Biochemist: Which surface does our 69-residue minibinder cover on this cupin type-2 domain-containing protein from Paenibacillus?

The target, possibly one domain of the protein: MSSRKEKLAAHNYFEEIMELRDKQREQKKDADIIVRVKDLPLENNRHGLMQWYLHPNMDDTPINSEIIYVQHIPPGSKSGRQHHPGGKLLYFWRGRGHTVVDGESYPWVAGDILQLPLRRDGVVYQHFNDSDEDTAKIIAVEANFTQTLGVDKGSVFEEIENSPDFR

The starting binder: KVKLKDIFGKDGKYPVEVYQKIIEIEDYKEEGVADEKTKEEYKAAFREFYKEGKITKEQLDLFEEWVDQ

Backbone model:
């Protein structure tokens, strides 16, 4: 049985950081700079209908520091209700509706940006598409802290009510 | 004028590929240039969905009208 000291002494951690850098460079060598919407499948999940542009598990994009998705909410429908750590920006590209954040309603129109604030206990939010005519198209951006702070940023990340669009 | 909400009905649950086609058409309409060939390709896709049992005949008729709008 090796002691912890012996196990660690078997490493050269400086060289291991350099090797990690080299692996990351090689894995992204041929990554495309453009994410093309026609290549993105529409994902049906508990939060709704989404297309992921940048995700922590993608190894074919040159940037890992951001998480970007586009969410589509059919006329009269809604997203899942999510308890989120905060620190997310939501750009409302198309449609009109409202978002409830910690029980308070915030109406929006196309062109608006909503910020999920960093609160001690996180925030609970849900989007509602109030249009009869248009699918709401929402662009979401947040920092990728999955390898450092975790998905929940040491706070919270729960889908507490599924979107009615989930199949 | 046909609204998407009128096609979805109360249950509103179509296969994901039907939703994806709707979104493609919305993006096409947003670009603002009508093209009869593209419209016919979209209608043909809904006819295939109907043949596959993914939408009803009533929904097919409404989608075809909606594509022309």
């Amino acid at each position: 049985m090796s002691s912890r000291k012996e196990k660690l002494a078997a490493h050269n951690y400086f060289e291991e950081i350099m090797e990690l850098r080299d692996k990351q460079r090689e894995q992204k060598k041929d990554a495309d700079i453009i994410v093309r919407v026609k290549d993105l499948p529409l994902e049906n999940n508990r939060h709704g209908l989404m297309q992921w542009y940048l995700h922590p598990n993608m190894d074919d994009t040159p940037i890992n520091s951001e998480i970007i998705y586009v969410q589509h909410i059919p006329p009269g429908s809604k997203s899942g209700r999510q308890h989120h750590p905060g620190g997310k920006l939501l750009y409302f590209w198309r449609g009109r509706g409202h978002t409830v954040v910690d029980g308070e309603s915030y109406p929006w129109v196309a062109g608006d940006i909503l910020q999920l604030p960093l609160r001690r206990d996180g925030v609970v939010y849900q989007h509602f598409n109030d249009s009869d005519e248009d699918t709401a198209k929402i662009i979401a951006v947040e920092a990728n802290f999955t390898q450092t702070l975790g998905v929940d940023k040491g706070s919270v990340f729960e889908e507490i009510e599924n979107s009615p669009d989930f199949r | 004028k046909v609204k998407l909400k009128d096609i979805f009905g109360k249950d509103g649950k179509y296969p994901v590929e039907v939703y994806q086609k709707i979104i493609e058409i919305e993006d096409y309409k947003e670009e603002g240039v009508a093209d009869e060939k593209t419209k016919e390709e979209y209608k043909a896709a809904f006819r295939e969905f109907y043949k596959e049992g993914k939408i009803t005949k009533e929904q097919l008729d409404l989608f075809e009208e909606w594509v022309d709008q």

Structural biologist: A patch of strands and loops. The binder's first helix lies against the target's Pro74 and Pro75, and its second runs from Leu42 and Leu49 to the charged Arg94 and Lys137. All the structures and binding outcomes here are computed, and none is measured.

Biochemist: Binder Phe8, in the first helix, rests on those prolines. Does Phe8Tyr undermine what the parent sequence is predicted to do well?

Structural biologist: No, it keeps pace. The ring stays on both prolines, and its hydroxyl adds a hydrogen bond to target Thr135 without evident benefit. We keep Phe8.

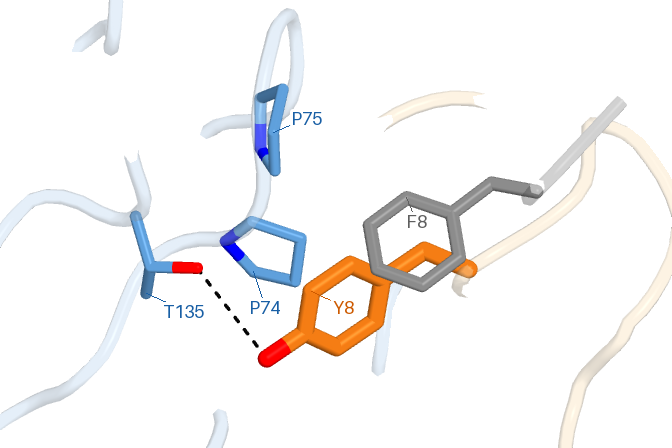
Phe8Tyr beside target Pro74, Pro75 and Thr135, with the old side chain gray, the new one orange and target residues blue. The close-ups each come from a single predicted structure, whose polar contacts are dashed; the text goes by what most predictions agree on, which may be fewer bonds.

Biochemist: Binder Glu26, in the second helix, forms a salt bridge with target Arg94 and hydrogen-bonds to Thr135, though it sits near the like-charged Asp134. I claim Glu26Met would impair recognition. True?

Structural biologist: True, predicted recognition is impaired. Methionine still touches Thr135 but loses the polar bonds, which probably outweigh any repulsion from Asp134. Glu26 stays.

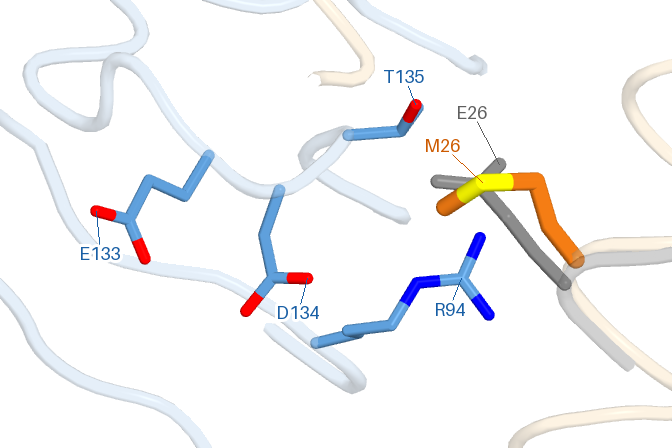
Glu26Met with target Arg94, Asp134 and Thr135.

Biochemist: On that helix, Tyr19 contacts target Leu49 and Pro74, while Asp27 pairs with Arg94 and Lys137. Is the binder improved by Tyr19Arg with Asp27Gly?

Structural biologist: It appears not; predicted binding is far worse, with no reliable placement on the target. Putting charge on a nonpolar patch could be costly, as could deleting the salt bridges, but this mutant cannot separate them. Both are dropped.

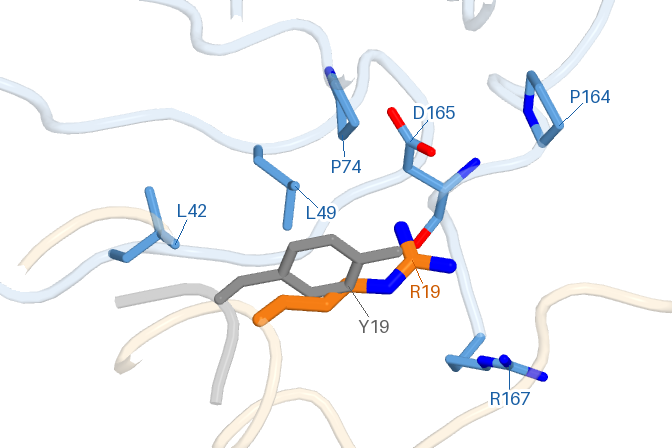
Tyr19Arg among target Leu42, Leu49 and Pro74.

Biochemist: Binder Ile23 sits against target Leu42 and His72, while Gln59, in the fourth helix, has no lasting contact. Is predicted binding preserved with Ile23Phe and Gln59Asn?

Structural biologist: Yes, essentially preserved. The larger ring also reaches Leu49 and Thr135, and Asn59 stays off the target. Broader contact brings no clear gain here, so the parent sequence stands.

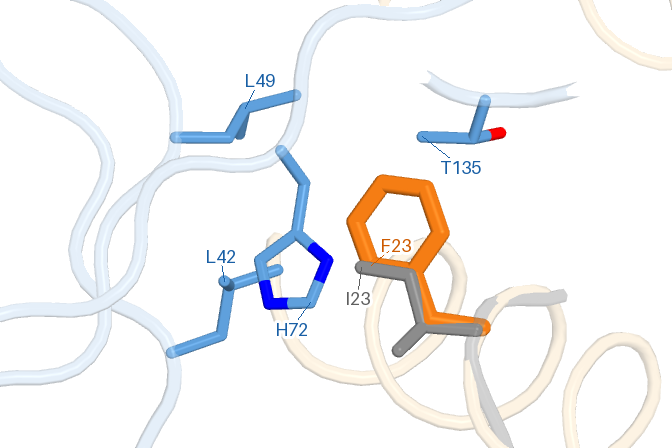
Ile23Phe with target Leu42, Leu49, His72 and Thr135.

Biochemist: Binder Gly12, in a loop, makes a backbone hydrogen bond to target Arg167. What is Gly12Asp likely to do alongside Asp27Val, which replaces the partner of Arg94 and Lys137?

Structural biologist: Likely diminish binding greatly; no convincing complex is predicted. Valine cannot form salt bridges, and losing glycine may strain the loop. Either could be responsible, and neither is kept.

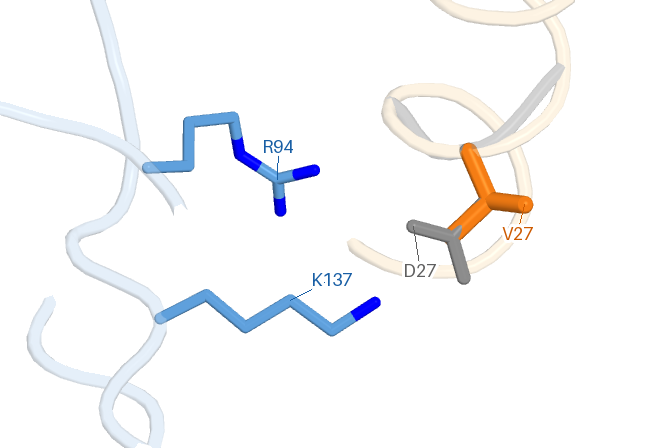
Asp27Val, overlaid on the parent sequence's pose, near target Arg94 and Lys137.

Biochemist: Loop residue Lys13 grazes target Pro164 and Arg167. Would Lys13Glu help or hurt, together with Ile23Phe at the Leu42 and His72 contact?

Structural biologist: Neither, really, in the prediction. Phe23 again adds Leu49 and Thr135, while Glu13 only brushes Arg167, perhaps too loosely for its charge to count. The parent sequence is unchanged.

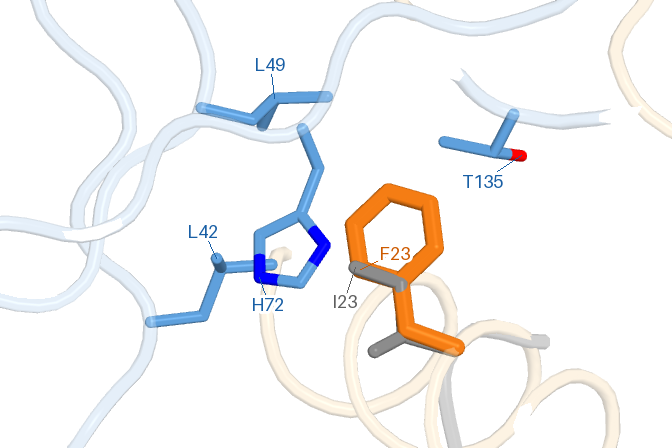
Ile23Phe against target Leu42, Leu49, His72 and Thr135.

Biochemist: In the first helix, Leu4 touches target Pro75 and Phe8 covers both prolines. Do Leu4Ala and Phe8Lys undermine that?

Structural biologist: Yes, predicted binding weakens. Both new residues touch Pro75, but position 8 loses Pro74, and binder Glu26 loses part of its hold on Thr135. Reduced nonpolar coverage may explain it, though I cannot divide the blame. We discard both.

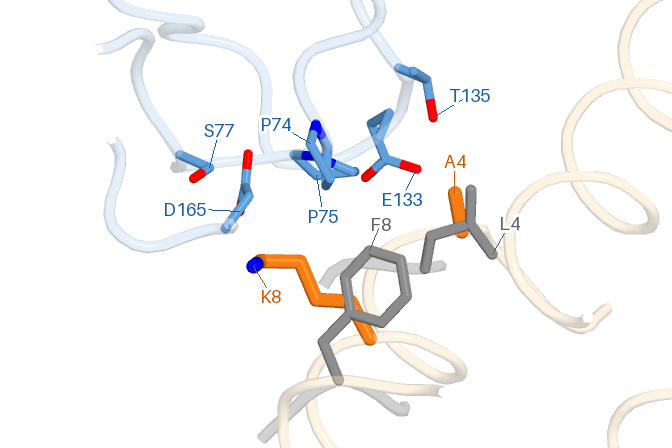
Phe8Lys and Leu4Ala near target Pro74, Pro75 and Thr135.

Biochemist: Gln20, in the second helix, leans on target Leu42. Suppose I say Gln20Met would impair recognition. True?

Structural biologist: True, and severely so in the prediction, which finds no dependable binding arrangement. The original contact does not explain this, since methionine ought to suit leucine. The amide may matter, as it hydrogen-bonds to Leu42's backbone in some other mutants. Gln20 remains.

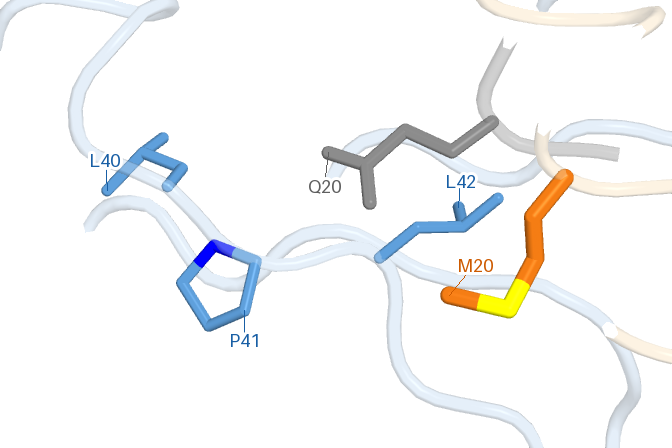
Gln20Met beside target Leu40, Pro41 and Leu42.

Biochemist: Further along, Glu30 hydrogen-bonds to target Trp93 and pairs with Arg94. Is the binder improved by Glu30Lys plus Ile23Phe, over Leu42 and His72?

Structural biologist: It appears so; predicted binding improves. Phe23 again extends to Leu49 and Thr135. Lys30 forms a salt bridge with target Asp134, despite lying near the positive Arg94. The earlier Phe23 mutants were level, which points toward the lysine or the combination, but Glu30Lys is never seen alone. Both enter the parent sequence.

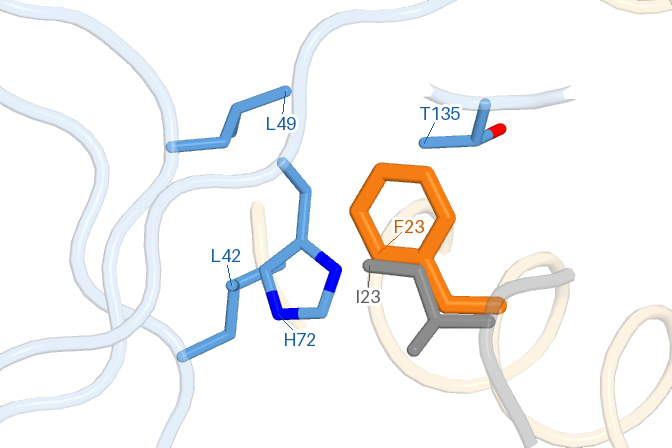
Ile23Phe amid target Leu42, Leu49, His72 and Thr135.

Biochemist: Lys5, in the first helix, touches target Asp132, and Glu26 still holds Arg94 and Thr135. Is binding preserved in the Lys5Ala, Glu26Lys mutant?

Structural biologist: No, it is predicted to fall sharply. Ala5 scarcely reaches Asp132. Lys26 pairs with Asp134 but gives up Arg94 and Thr135. Given the methionine result, I suspect that loss, although alanine may contribute. Neither is retained.

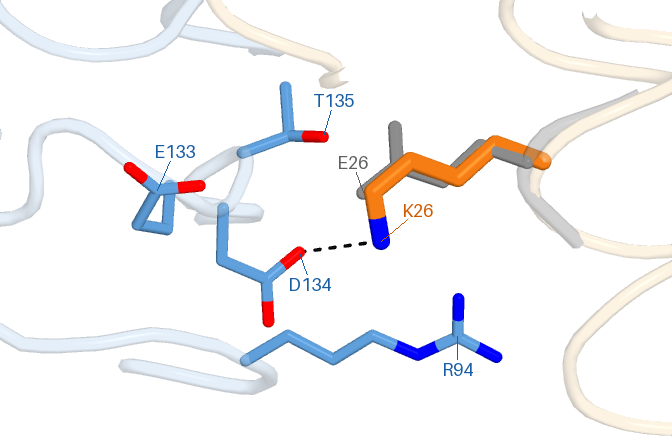
Glu26Lys with target Arg94, Asp134 and Thr135.

Biochemist: Tyr28, in the second helix, makes no sustained contact with the target. What is Tyr28Leu likely to do to binding?

Structural biologist: Likely enhance it, by the prediction. Leu28 is also off the interface, but binder Lys3 gains a salt bridge to target Asp132, and Lys5 gains a backbone hydrogen bond there and contact with Pro75. Other contacts fade, so the cause is unclear; the helices may settle differently. Leu28 joins the parent sequence.

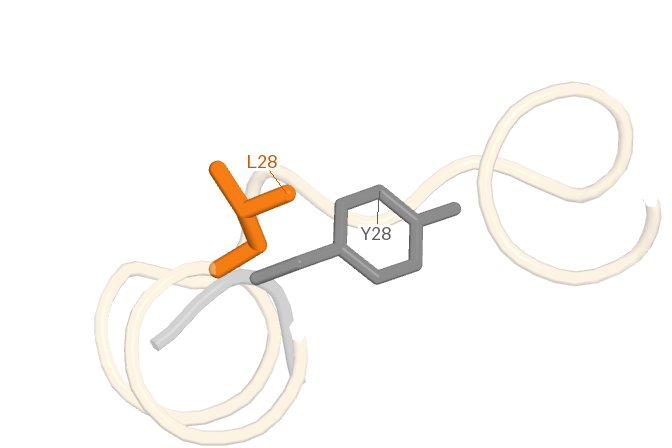
Tyr28Leu, with no target residue close enough to draw.

Biochemist: Phe23 now contacts target Leu42, Leu49, His72, Pro74 and Thr135, and Phe8 still covers the prolines. Would Phe8Met with Phe23Tyr help or hurt?

Structural biologist: Hurt, and predicted binding drops a long way. Met8 loses Pro75, Tyr23 loses Leu49 and Pro74, and binder Glu26 parts from Arg94. The hydroxyl may fit poorly in this largely nonpolar site, or methionine may be a poor replacement for a flat ring. Both phenylalanines stay.

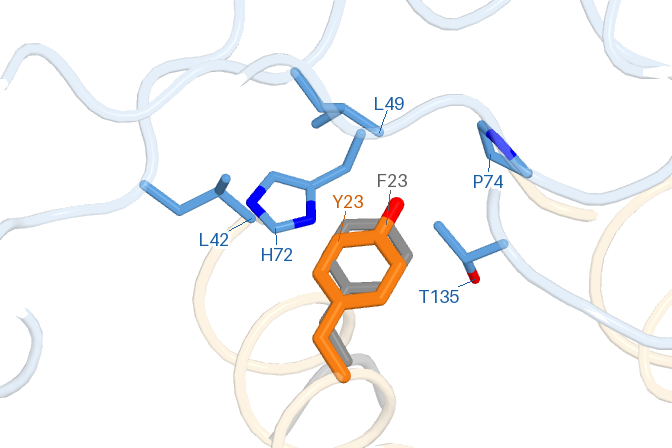
Phe23Tyr with target Leu42, Leu49, His72, Pro74 and Thr135.

Biochemist: Ile7, in the first helix, has no persistent target contact, and loop residue Tyr14 just skims Arg167. Do Ile7Val and Tyr14Leu undermine the parent sequence?

Structural biologist: No, they build on it, with better predicted binding. Val7 stays off the target and Leu14 still skims Arg167, while binder Lys13 gains a hydrogen bond to the backbone of target Pro164. The loop may sit better, but neither substitution can take sole credit. Both carry forward.

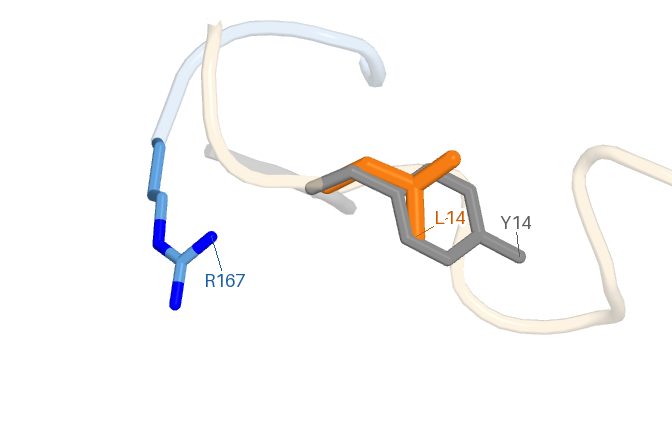
Tyr14Leu near target Arg167.

Biochemist: Ala45, in the third helix, has no regular target contact either. Ala45Leu would impair recognition: true?

Structural biologist: Not true; predicted recognition stays steady. Leu45 remains clear of the target. Lys13 loses its bond to Pro164 at no apparent cost, so that bond alone probably does not explain the previous gain. We keep alanine.

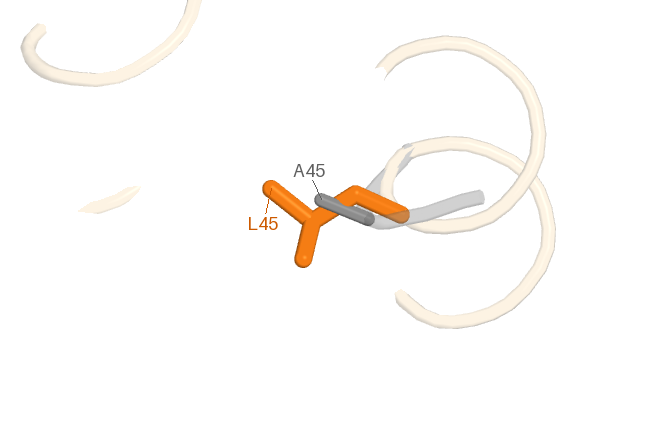
Ala45Leu, with no target residue within drawing range.

Biochemist: Asp27 still bridges target Arg94 and Lys137. Is the binder improved by Asp27Pro?

Structural biologist: It appears not; predicted binding worsens. Proline makes only glancing contact with Lys137, and binder Gln20 slips off Leu42. Lost charge pairing would fit every replacement at position 27, and proline may also distort the helix. Asp27 stays.

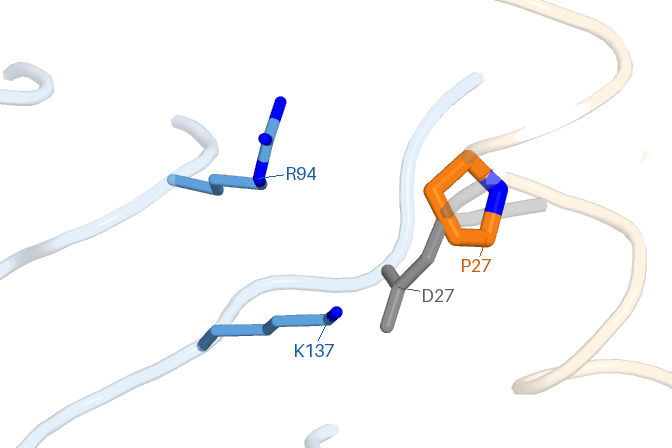
Asp27Pro beside target Arg94 and Lys137.

Biochemist: Back to Phe8, on target Pro74 and Pro75. Is binding preserved in the Phe8Gln mutant?

Structural biologist: No, the model has it reduced. Glutamine hydrogen-bonds to the backbone of Pro75 but no longer lies against the proline rings, and binder Phe23 loses Pro74. Aromatic faces stack well on proline, which plausibly explains why only tyrosine matches phenylalanine here. Phe8 is retained.

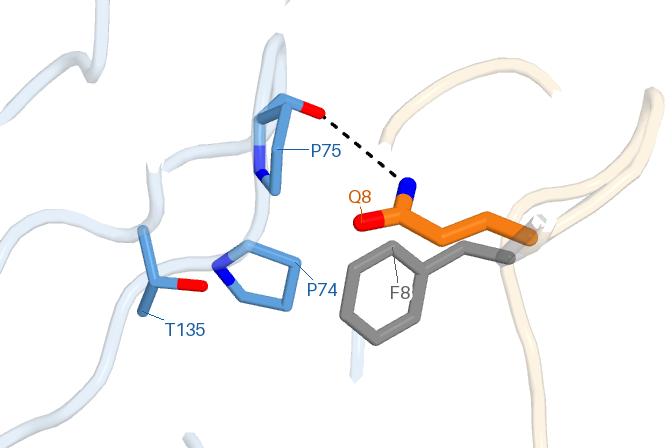
Phe8Gln with target Pro74, Pro75 and Thr135.

Biochemist: Lys5 now touches target Pro75 and Asp132, holding the latter by a salt bridge and a backbone hydrogen bond. What is Lys5Gln likely to do to binding?

Structural biologist: Likely nothing, according to the prediction. Glutamine keeps everything but the salt bridge, so that charge seems dispensable, perhaps because binder Lys3 also pairs with Asp132. The parent sequence keeps Lys5.

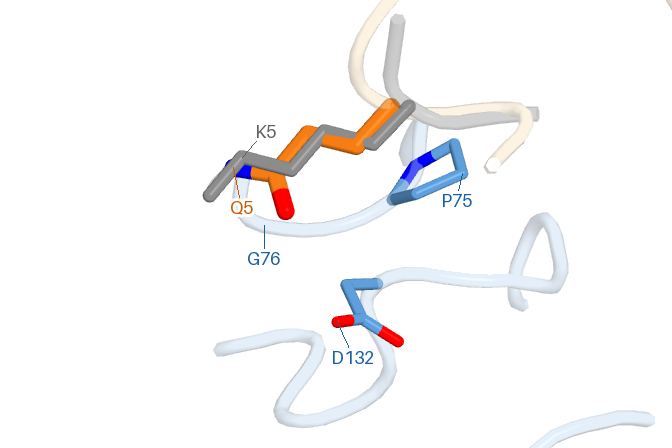
Lys5Gln near target Pro75, Gly76 and Asp132.

Biochemist: Which design comes out best overall?

Structural biologist: The one carrying Ile7Val, Tyr14Leu, Ile23Phe, Tyr28Leu and Glu30Lys. It is predicted to bind far better than the starting binder, with a confidently modelled interface.

Its sequence: KVKLKDVFGKDGKLPVEVYQKIFEIEDLKKEGVADEKTKEEYKAAFREFYKEGKITKEQLDLFEEWVDQ

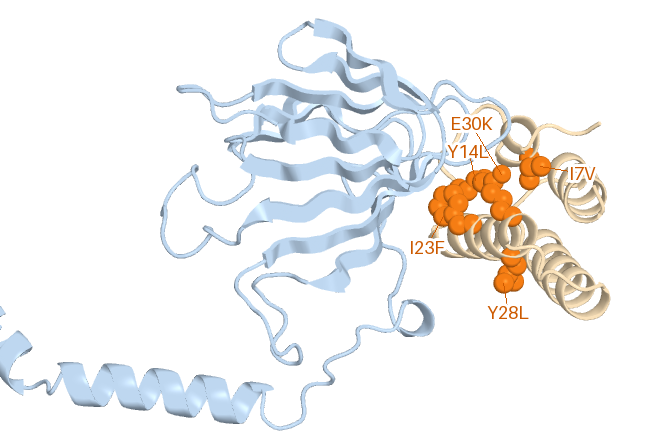
The final complex, with the target pale blue, the binder pale orange and side chains that differ from the start as orange spheres.

Biochemist: So what does this target want from a binder?

Structural biologist: The predictions favor a nonpolar center bordered by matched charges. They favor an aromatic ring at binder position 8, over target Pro74 and Pro75, and glutamine at 20, beside Leu42. The best design covers the neighboring patch around Leu49 with Tyr19 and Phe23, though neither is tested alone. Acidic side chains are preferred at 26, for Arg94 and Thr135, and at 27, for Arg94 and Lys137. Lysine at 30, facing Asp134, is favored in company with Phe23. Position 5 tolerates losing its charge, and smaller nonpolar residues at 28, and at 7 and 14 together, seem to help indirectly.

The predictions argue against removing either acid, giving up the ring at 8, or putting methionine at 20. Above all, they disfavor trading established packing or charge pairing for a new polar bond, as with Gln8 and Lys26.